# Interface mutations in a nanobody designed against RusA

Target, crossover junction endodeoxyribonuclease RusA: MRPTVRLQLPYPPSVNSYWRANGHRRFISKEGVAFTKEVDLIVKQSGAKSFGENRVAISVMIHPRSKRKFDLDNTLKAILDALMKAGMYNDDSQIDYIEIARGEAVPKGAAVIHLYDFIGEEHGSTK

Starting nanobody, numbered sequentially: QVQLVESGGGLVQPGRSLRLSCAASGYTLSDYPVAWYRQAPGKQRELVASIFILGGTNYADSVKGRFTISRDNGKNTVYLQMNSLKPEDTAVYYCNVDNGQYWGQGTQVTVSS

Computed backbone of the complex, before any changes:
Amino acid sequence: MRPTVRLQLPYPPSVNSYWRANGHRRFISKEGVAFTKEVDLIVKQSGAKSFGENRVAISVMIHPRSKRKFDLDNTLKAILDALMKAGMYNDDSQIDYIEIARGEAVPKGAAVIHLYDFIGEEHGSTK
Amino acid sequence: QVQLVESGGGLVQPGRSLRLSCAASGYTLSDYPVAWYRQAPGKQRELVASIFILGGTNYADSVKGRFTISRDNGKNTVYLQMNSLKPEDTAVYYCNVDNGQYWGQGTQVTVSS
């Protein structure tokens, strides 16, 4: 099992801001591309190792930019996609547990995430 | 350096309760997943309960409804409240922090008439 990886990310674009339409096609918006690139840099600078094909848990604390209400789950897609593209795990299907909560508002917002191996099998034995 | 100290084990009669504590020094427990494992003589170590970083919990089926894992951030301590103890709960109980990175030395729990 790997040590827990803690990353502080910029405030993610909402799922509605992540995609853009051009004619009948959808593609990742400028905001989505910028977020993904910034996450990739943070991951590289952290020196964190990939979880490979392990079962993964993620804990997400979203710090909004203001006290205005927002849908907490609208931030999740961009975070999970960016972490996968940065190489923390190979596929979203590896994620066996997600917890997400609101934190205090901070200037410009943030998302504090922890990635770790999932601890959830009722057996506790392996192999 | 990082140190984990389990405490609260002992000999108790069936149906009684114990509270185990896992106190840490050298790092902040609330930044990591924490789990209680147990190992009975001649058996493999098994997961009993886990607490995730934001407070989600998971329990082995054999202890669900009887055991409660909890965290006190002010004391940098994780607890296992064990109610309605049965003879099959007899084991050495280990605190594990950060998915096997750190283990305590264990505390013995014996449930016997």

All structures and outcomes were predicted computationally, and none was measured.

## 1. G56L and G100V

G56L in CDR2 and G100V in CDR3 were together predicted to destabilize the complex severely. The G56 backbone had hydrogen-bonded to target E99, while G100 had only grazed target M1. The variant could not be placed reliably. Either site may need glycine's small size or backbone freedom, but their effects were not separated.

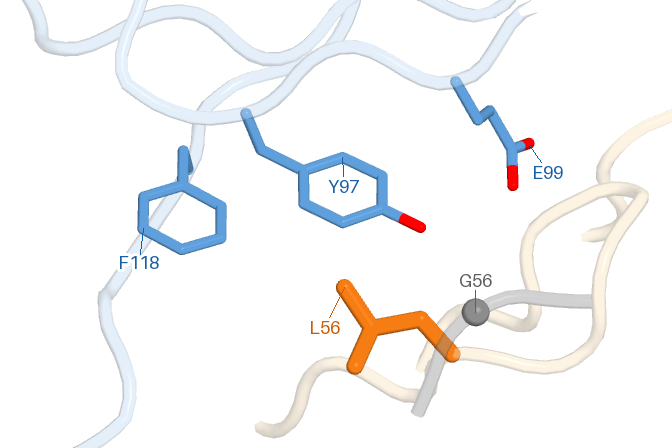
G56L with target Y97, E99 and F118, showing the old residue in gray, the new side chain in orange and target residues in blue. Throughout, dashed lines are the polar contacts of just the one model drawn; a bond that most other predictions lack is treated as absent in the text.

## 2. I53D and N99E

With I53D in CDR2 and N99E in CDR3, predicted affinity fell sharply. I53 had rested against target H114 and Y116, with backbone hydrogen bonds to target E99 and Y116. Binder N99 had contacted target M1 and I119 and hydrogen-bonded to the D117 backbone. No dependable pose emerged, possibly because both new carboxylates would approach acidic target residues.

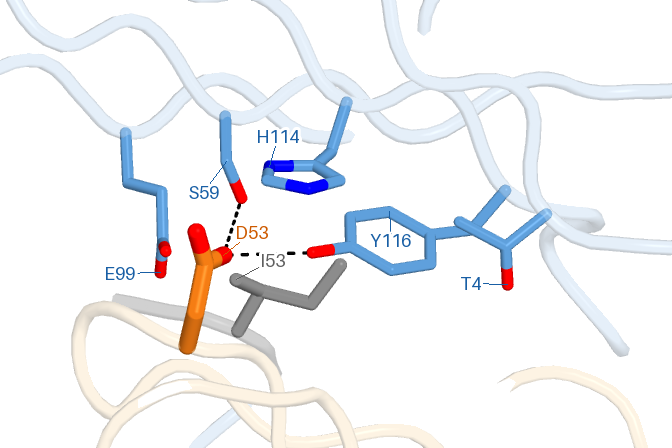
I53D with target S59, E99, H114 and Y116.

## 3. D98W

The CDR3 mutation D98W was predicted to be highly damaging. D98 had lain against target P3 and T4, hydrogen-bonding to both the backbone and side chain of T4. A bulky indole probably could not reproduce this compact polar fit, and the binding mode became uncertain.

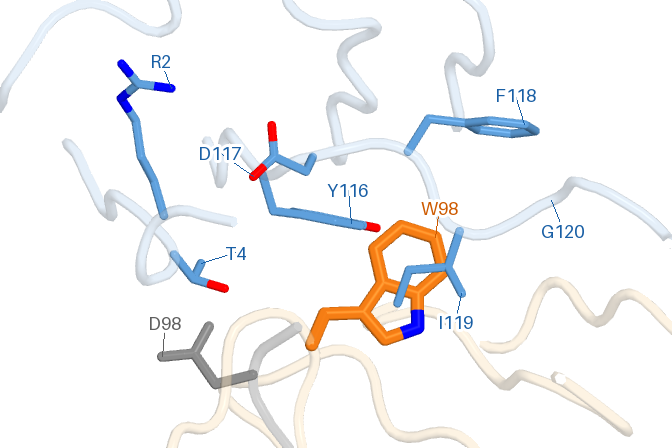
D98W overlaid on the earlier pose, with target R2, T4, Y116 and D117.

## 4. P33T and N99R

The modelled interface deteriorated greatly when P33T in CDR1 accompanied N99R in CDR3. P33 had packed against target Y116 and I119, and N99 had hydrogen-bonded to the target D117 backbone. Without a credible pose, the loss could not be assigned to either mutation.

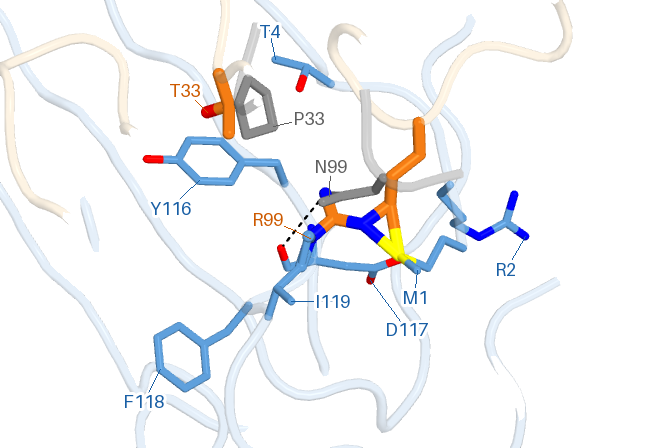
P33T and N99R with target M1, Y116, D117 and I119.

## 5. Y32I

Y32I in CDR1 was predicted to be tolerated, leaving modelled affinity about unchanged. Isoleucine only brushed target T4, where tyrosine had packed, and the hydrogen bond from the binder I53 backbone to target Y116 disappeared. Neither contact therefore seemed essential. The starting design remained the current lead.

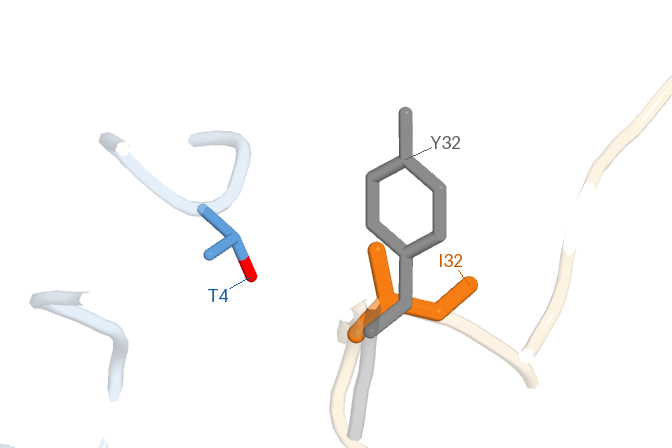
Y32I with target T4.

## 6. D98T

Predicted affinity decreased steeply with D98T in CDR3. The model found no convincing arrangement to replace the one in which aspartate had hydrogen-bonded to target T4. Since a small polar residue also fared badly, bulk alone seemed insufficient to explain this position's sensitivity, and the carboxylate itself may have mattered.

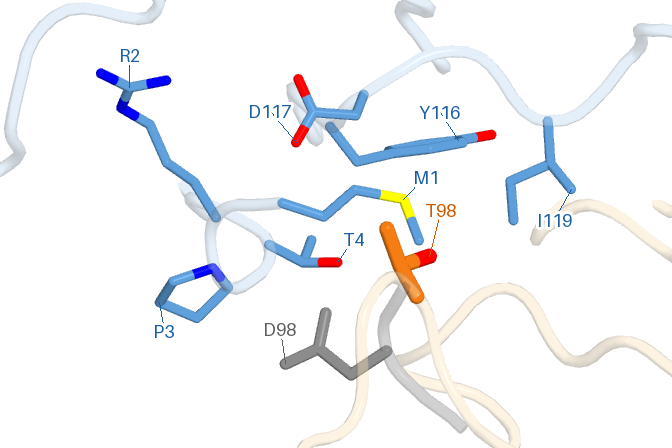
D98T overlaid on the earlier pose, with target P3, T4 and Y116.

## 7. F52L

F52L in CDR2 was predicted to destabilize the complex. Phenylalanine had spanned target Y97, Y116, F118 and I119, whereas leucine reached only the two tyrosines. Binder P33 also lost contact with target I119, and binder I53 lost its backbone hydrogen bond to target Y116. This largely aromatic patch appeared to suit a broad ring.

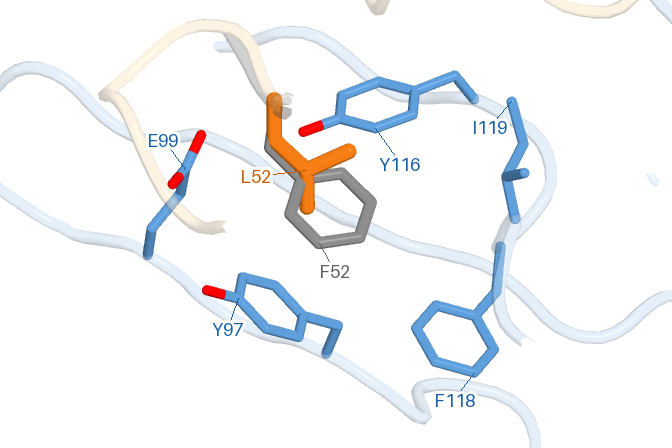
F52L with target Y97, Y116, F118 and I119.

## 8. P33K and L54F

With P33K in CDR1 and L54F in CDR2, predicted affinity rose, and this variant became the current lead. K33 kept proline's contact with target Y116, gave up I119, and added a hydrogen bond to the target D117 backbone and a salt bridge to E122. F54 retained leucine's contacts with target S59, E99 and I100, including the backbone hydrogen bond to E99, and extended across V60, M61 and A101.

Binder S50 and F52 switched from target I119 to E122, and framework residue L47 gained contact with target E121. Charge pairing and wider nonpolar burial were both plausible contributors, but neither mutation was tested alone.

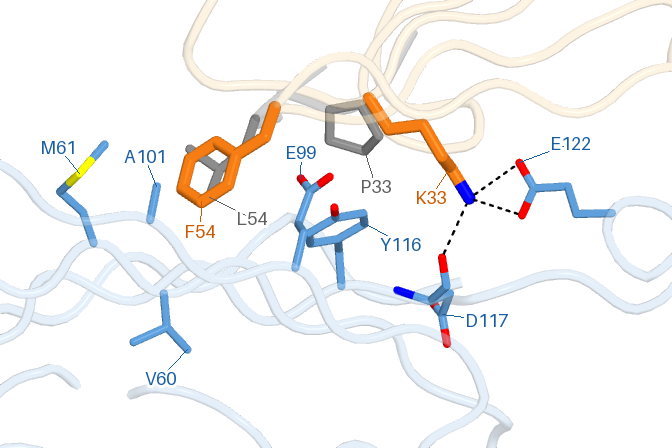
P33K and L54F with target V60, M61, A101, D117 and E122.

## 9. N58Q

N58Q in CDR2 caused a large fall in predicted affinity relative to the current lead. N58 had lain against target E122 and hydrogen-bonded to its backbone. Glutamine instead met target F118 in a shifted pose, and binder K33 lost its links to target D117 and E122. One extra methylene may have put the amide out of register.

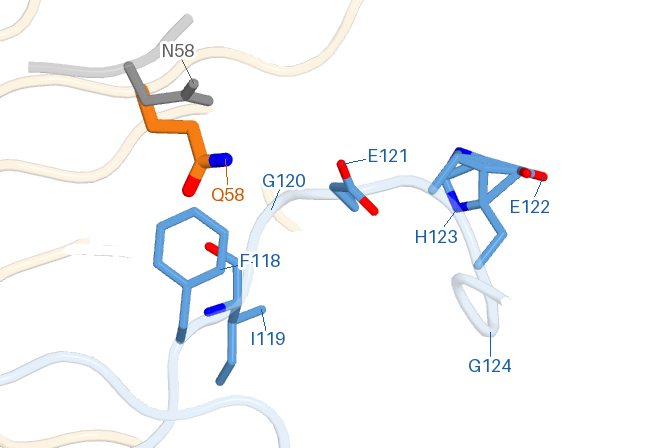
N58Q with target F118, E121 and E122.

## 10. S50N

The CDR2 mutation S50N was predicted to destabilize the complex strongly. Serine had hydrogen-bonded to target E122, whereas asparagine bonded to the target I119 backbone. The nanobody moved, again separating its K33 from target D117 and E122. A small hydroxyl probably fitted beside the salt bridge better than a larger amide.

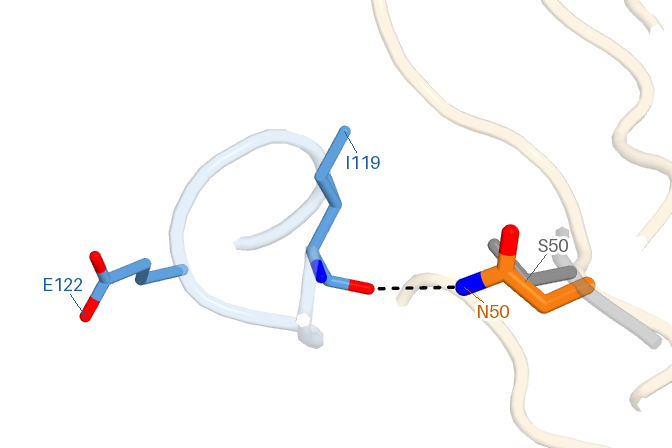
S50N with target I119 and E122.

## 11. N58L

The modelled interface improved with N58L in CDR2, which joined P33K and L54F in the current lead. Leucine gave up the hydrogen bond to the target E122 backbone but packed against both F118 and E122. Elsewhere, binder D31 gained a hydrogen bond to target H114. Glutamine had also reached target F118, so the benefit probably came from making a nonpolar contact while preserving the pose.

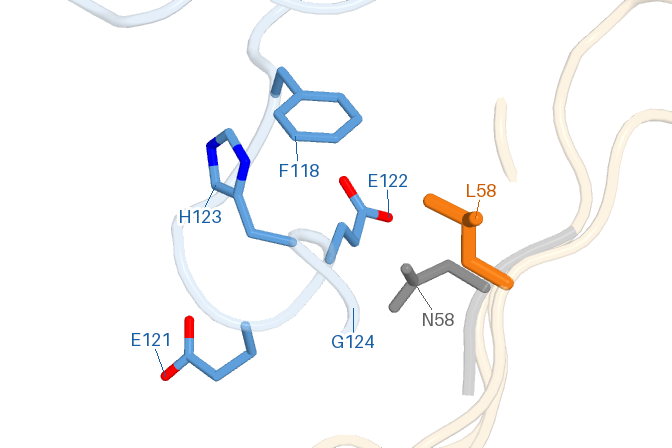
N58L with target F118, E121 and E122.

## 12. D98S and N99G

Predicted affinity decreased with the CDR3 pair D98S and N99G. S98 still hydrogen-bonded to target T4 and touched Y116, but no longer packed against P3 or T4. G99 exchanged asparagine's contacts with target M1 and D117 for a bond between its backbone and that of target R2. Binder D31, F52 and Q101 lost target H114, E122 and P3, respectively. The smaller residues apparently preserved hydrogen bonding better than packing.

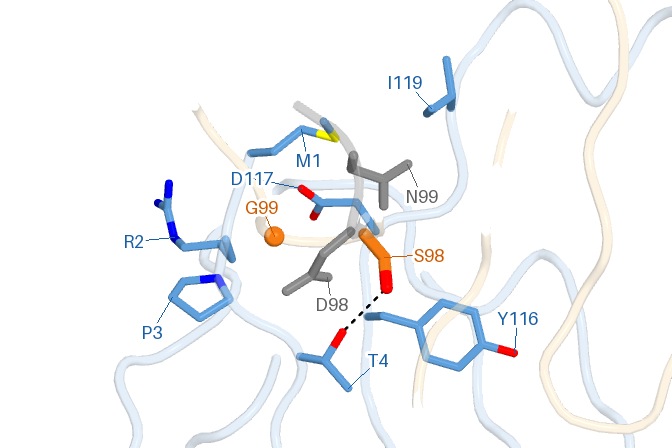
D98S and N99G with target M1, R2, P3, T4 and D117.

## 13. I53E

I53E in CDR2 was predicted to be severely damaging. In the current lead, isoleucine had nestled against target S59, H114 and Y116, with its backbone bonded to target E99. The variant had no reliable pose. Burying a negative charge near that glutamate was probably unfavorable, consistent with the earlier variant containing I53D.

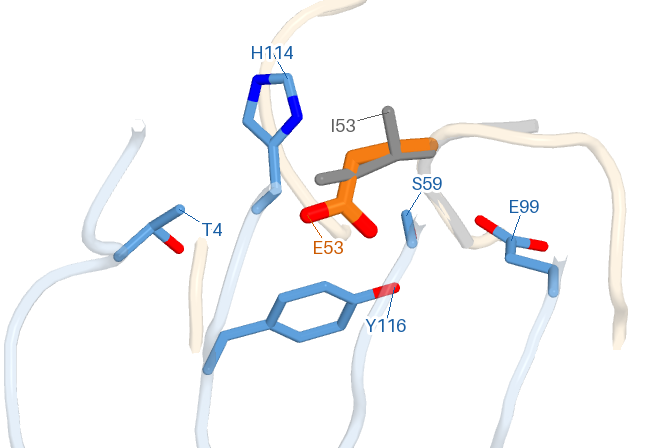
I53E overlaid on the earlier pose, with target S59, E99, H114 and Y116.

## 14. Y32F and I53T

Combining Y32F in CDR1 with I53T in CDR2 made the modelled interface deteriorate markedly. F32 contacted target R6 instead of T4. T53 hydrogen-bonded to target H114 and Y116 but lost isoleucine's packing on S59 and Y116 and its backbone bond to E99. Binder G56 gained a backbone bond to target E99, while binder D31 and K33 lost their hydrogen bonds to target H114 and D117. The new polar contacts may not have repaid the lost packing, although Y32F could also have contributed.

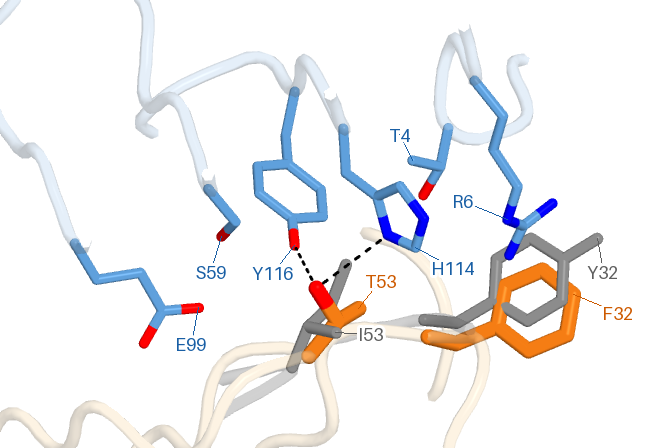
Y32F and I53T with target T4, R6, H114 and Y116.

## 15. Y32H and L58S

Y32H in CDR1 and L58S in CDR2 together lowered predicted affinity substantially. Y32 had rested on target T4, and L58 on target F118 and E122. No trustworthy pose was obtained. The tolerance of Y32I made loss of leucine's nonpolar surface a plausible cause, without excluding an effect of histidine.

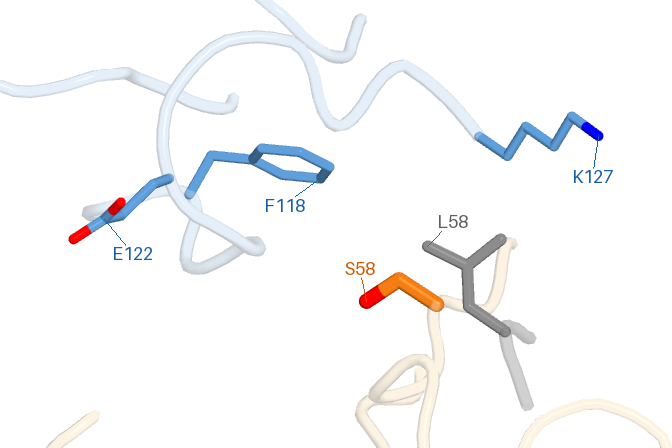
L58S with target F118, E122 and K127.

## 16. N99E and Q101G

In CDR3, N99E with Q101G was predicted to destabilize the complex greatly. N99 had engaged target M1 and the D117 backbone, and Q101 had leaned on target P3. The variant's placement was uncertain, so repulsion from target D117 and lost packing on P3 both remained possible explanations.

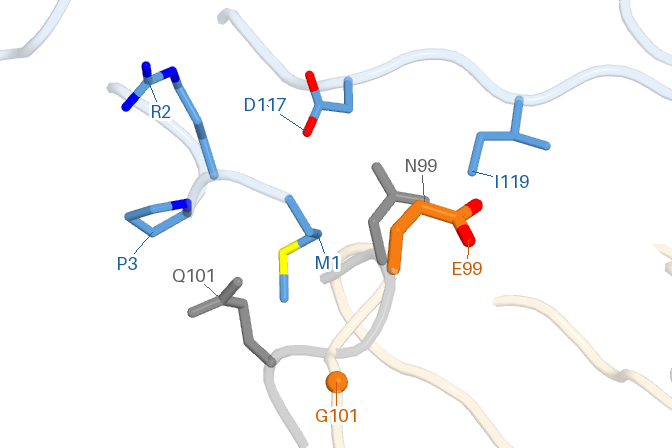
N99E and Q101G with target M1, P3 and D117.

## 17. Y32R and D98E

Predicted affinity fell with Y32R in CDR1 and D98E in CDR3. R32 scarcely reached target T4, and E98 only skimmed target P3 and T4, without aspartate's hydrogen bonds. The bond from binder D31 to target H114 also disappeared. Side-chain length seemed to matter at position 98 even with the charge preserved, although the effect of Y32R was not isolated.

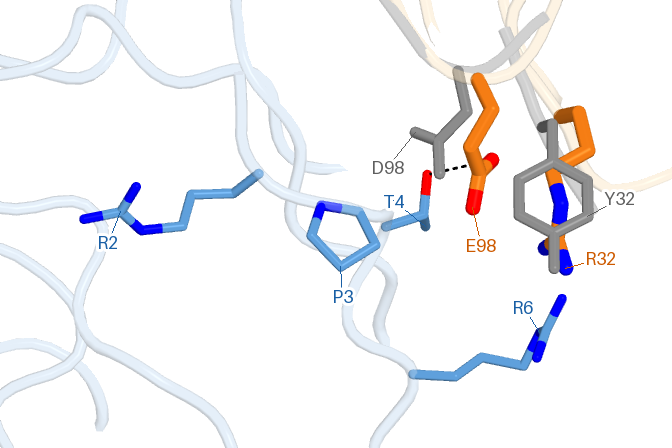
Y32R and D98E with target R2, P3, T4 and R6.

## 18. S50L

S50L in CDR2 was predicted to be very damaging. Leucine lost serine's hydrogen bond to target E122 and made only glancing contact with F118 and I119. The pose shifted, breaking the binder K33 salt bridge to target E122 and the binder D31 bond to target H114. As with S50N, a larger residue appeared incompatible with this arrangement.

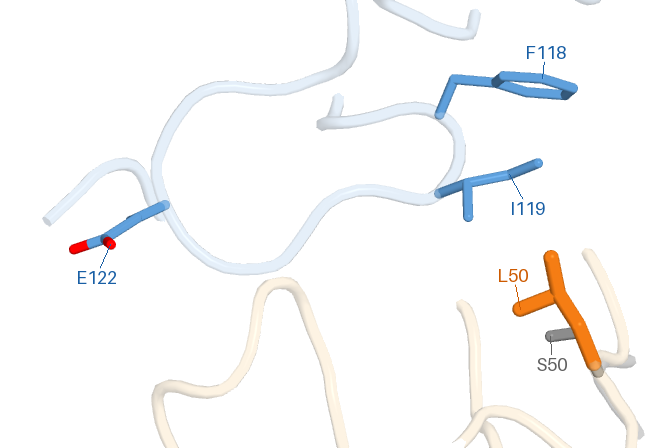
S50L with target F118, I119 and E122.

## Final design and target preferences

The best design carried P33K, L54F and N58L. Its interface was modelled with confidence, and its predicted affinity was far above that of the starting nanobody.

Final sequence: QVQLVESGGGLVQPGRSLRLSCAASGYTLSDYKVAWYRQAPGKQRELVASIFIFGGTLYADSVKGRFTISRDNGKNTVYLQMNSLKPEDTAVYYCNVDNGQYWGQGTQVTVSS

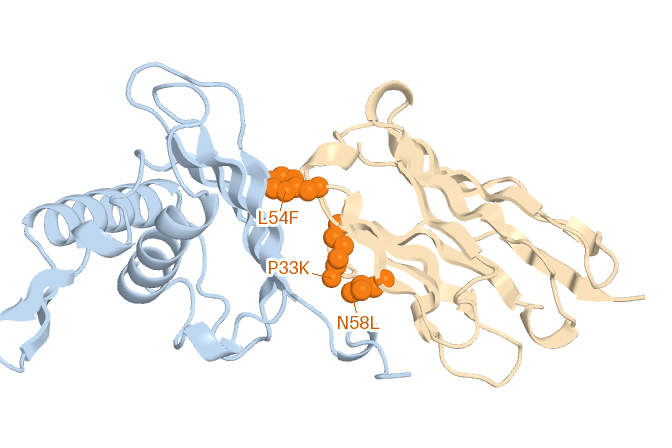
The whole final complex, with the target in pale blue, the binder in pale orange and side chains differing from the start as orange spheres.

The predictions favored a nonpolar CDR2 surface on the binder: an aromatic ring at 52 against target Y97, Y116 and F118, isoleucine at 53 against target H114 and Y116, and leucine at 58 against target F118. Phenylalanine at 54, spanning the target strands around M61 and A101, was favored jointly with lysine at 33.

The preferred polar contacts were closely fitted. Binder K33 and a small S50 converged on target E122, D98 held target T4, and N99 met the target D117 backbone, although N99 was never mutated alone. Binder position 32 tolerated isoleucine. The predictions argued against enlarging S50, shrinking F52, placing an acid at 53 or glutamine at 58, and replacing D98. Less directly, paired mutations cautioned against charge at 99 and against replacing both G56 and G100.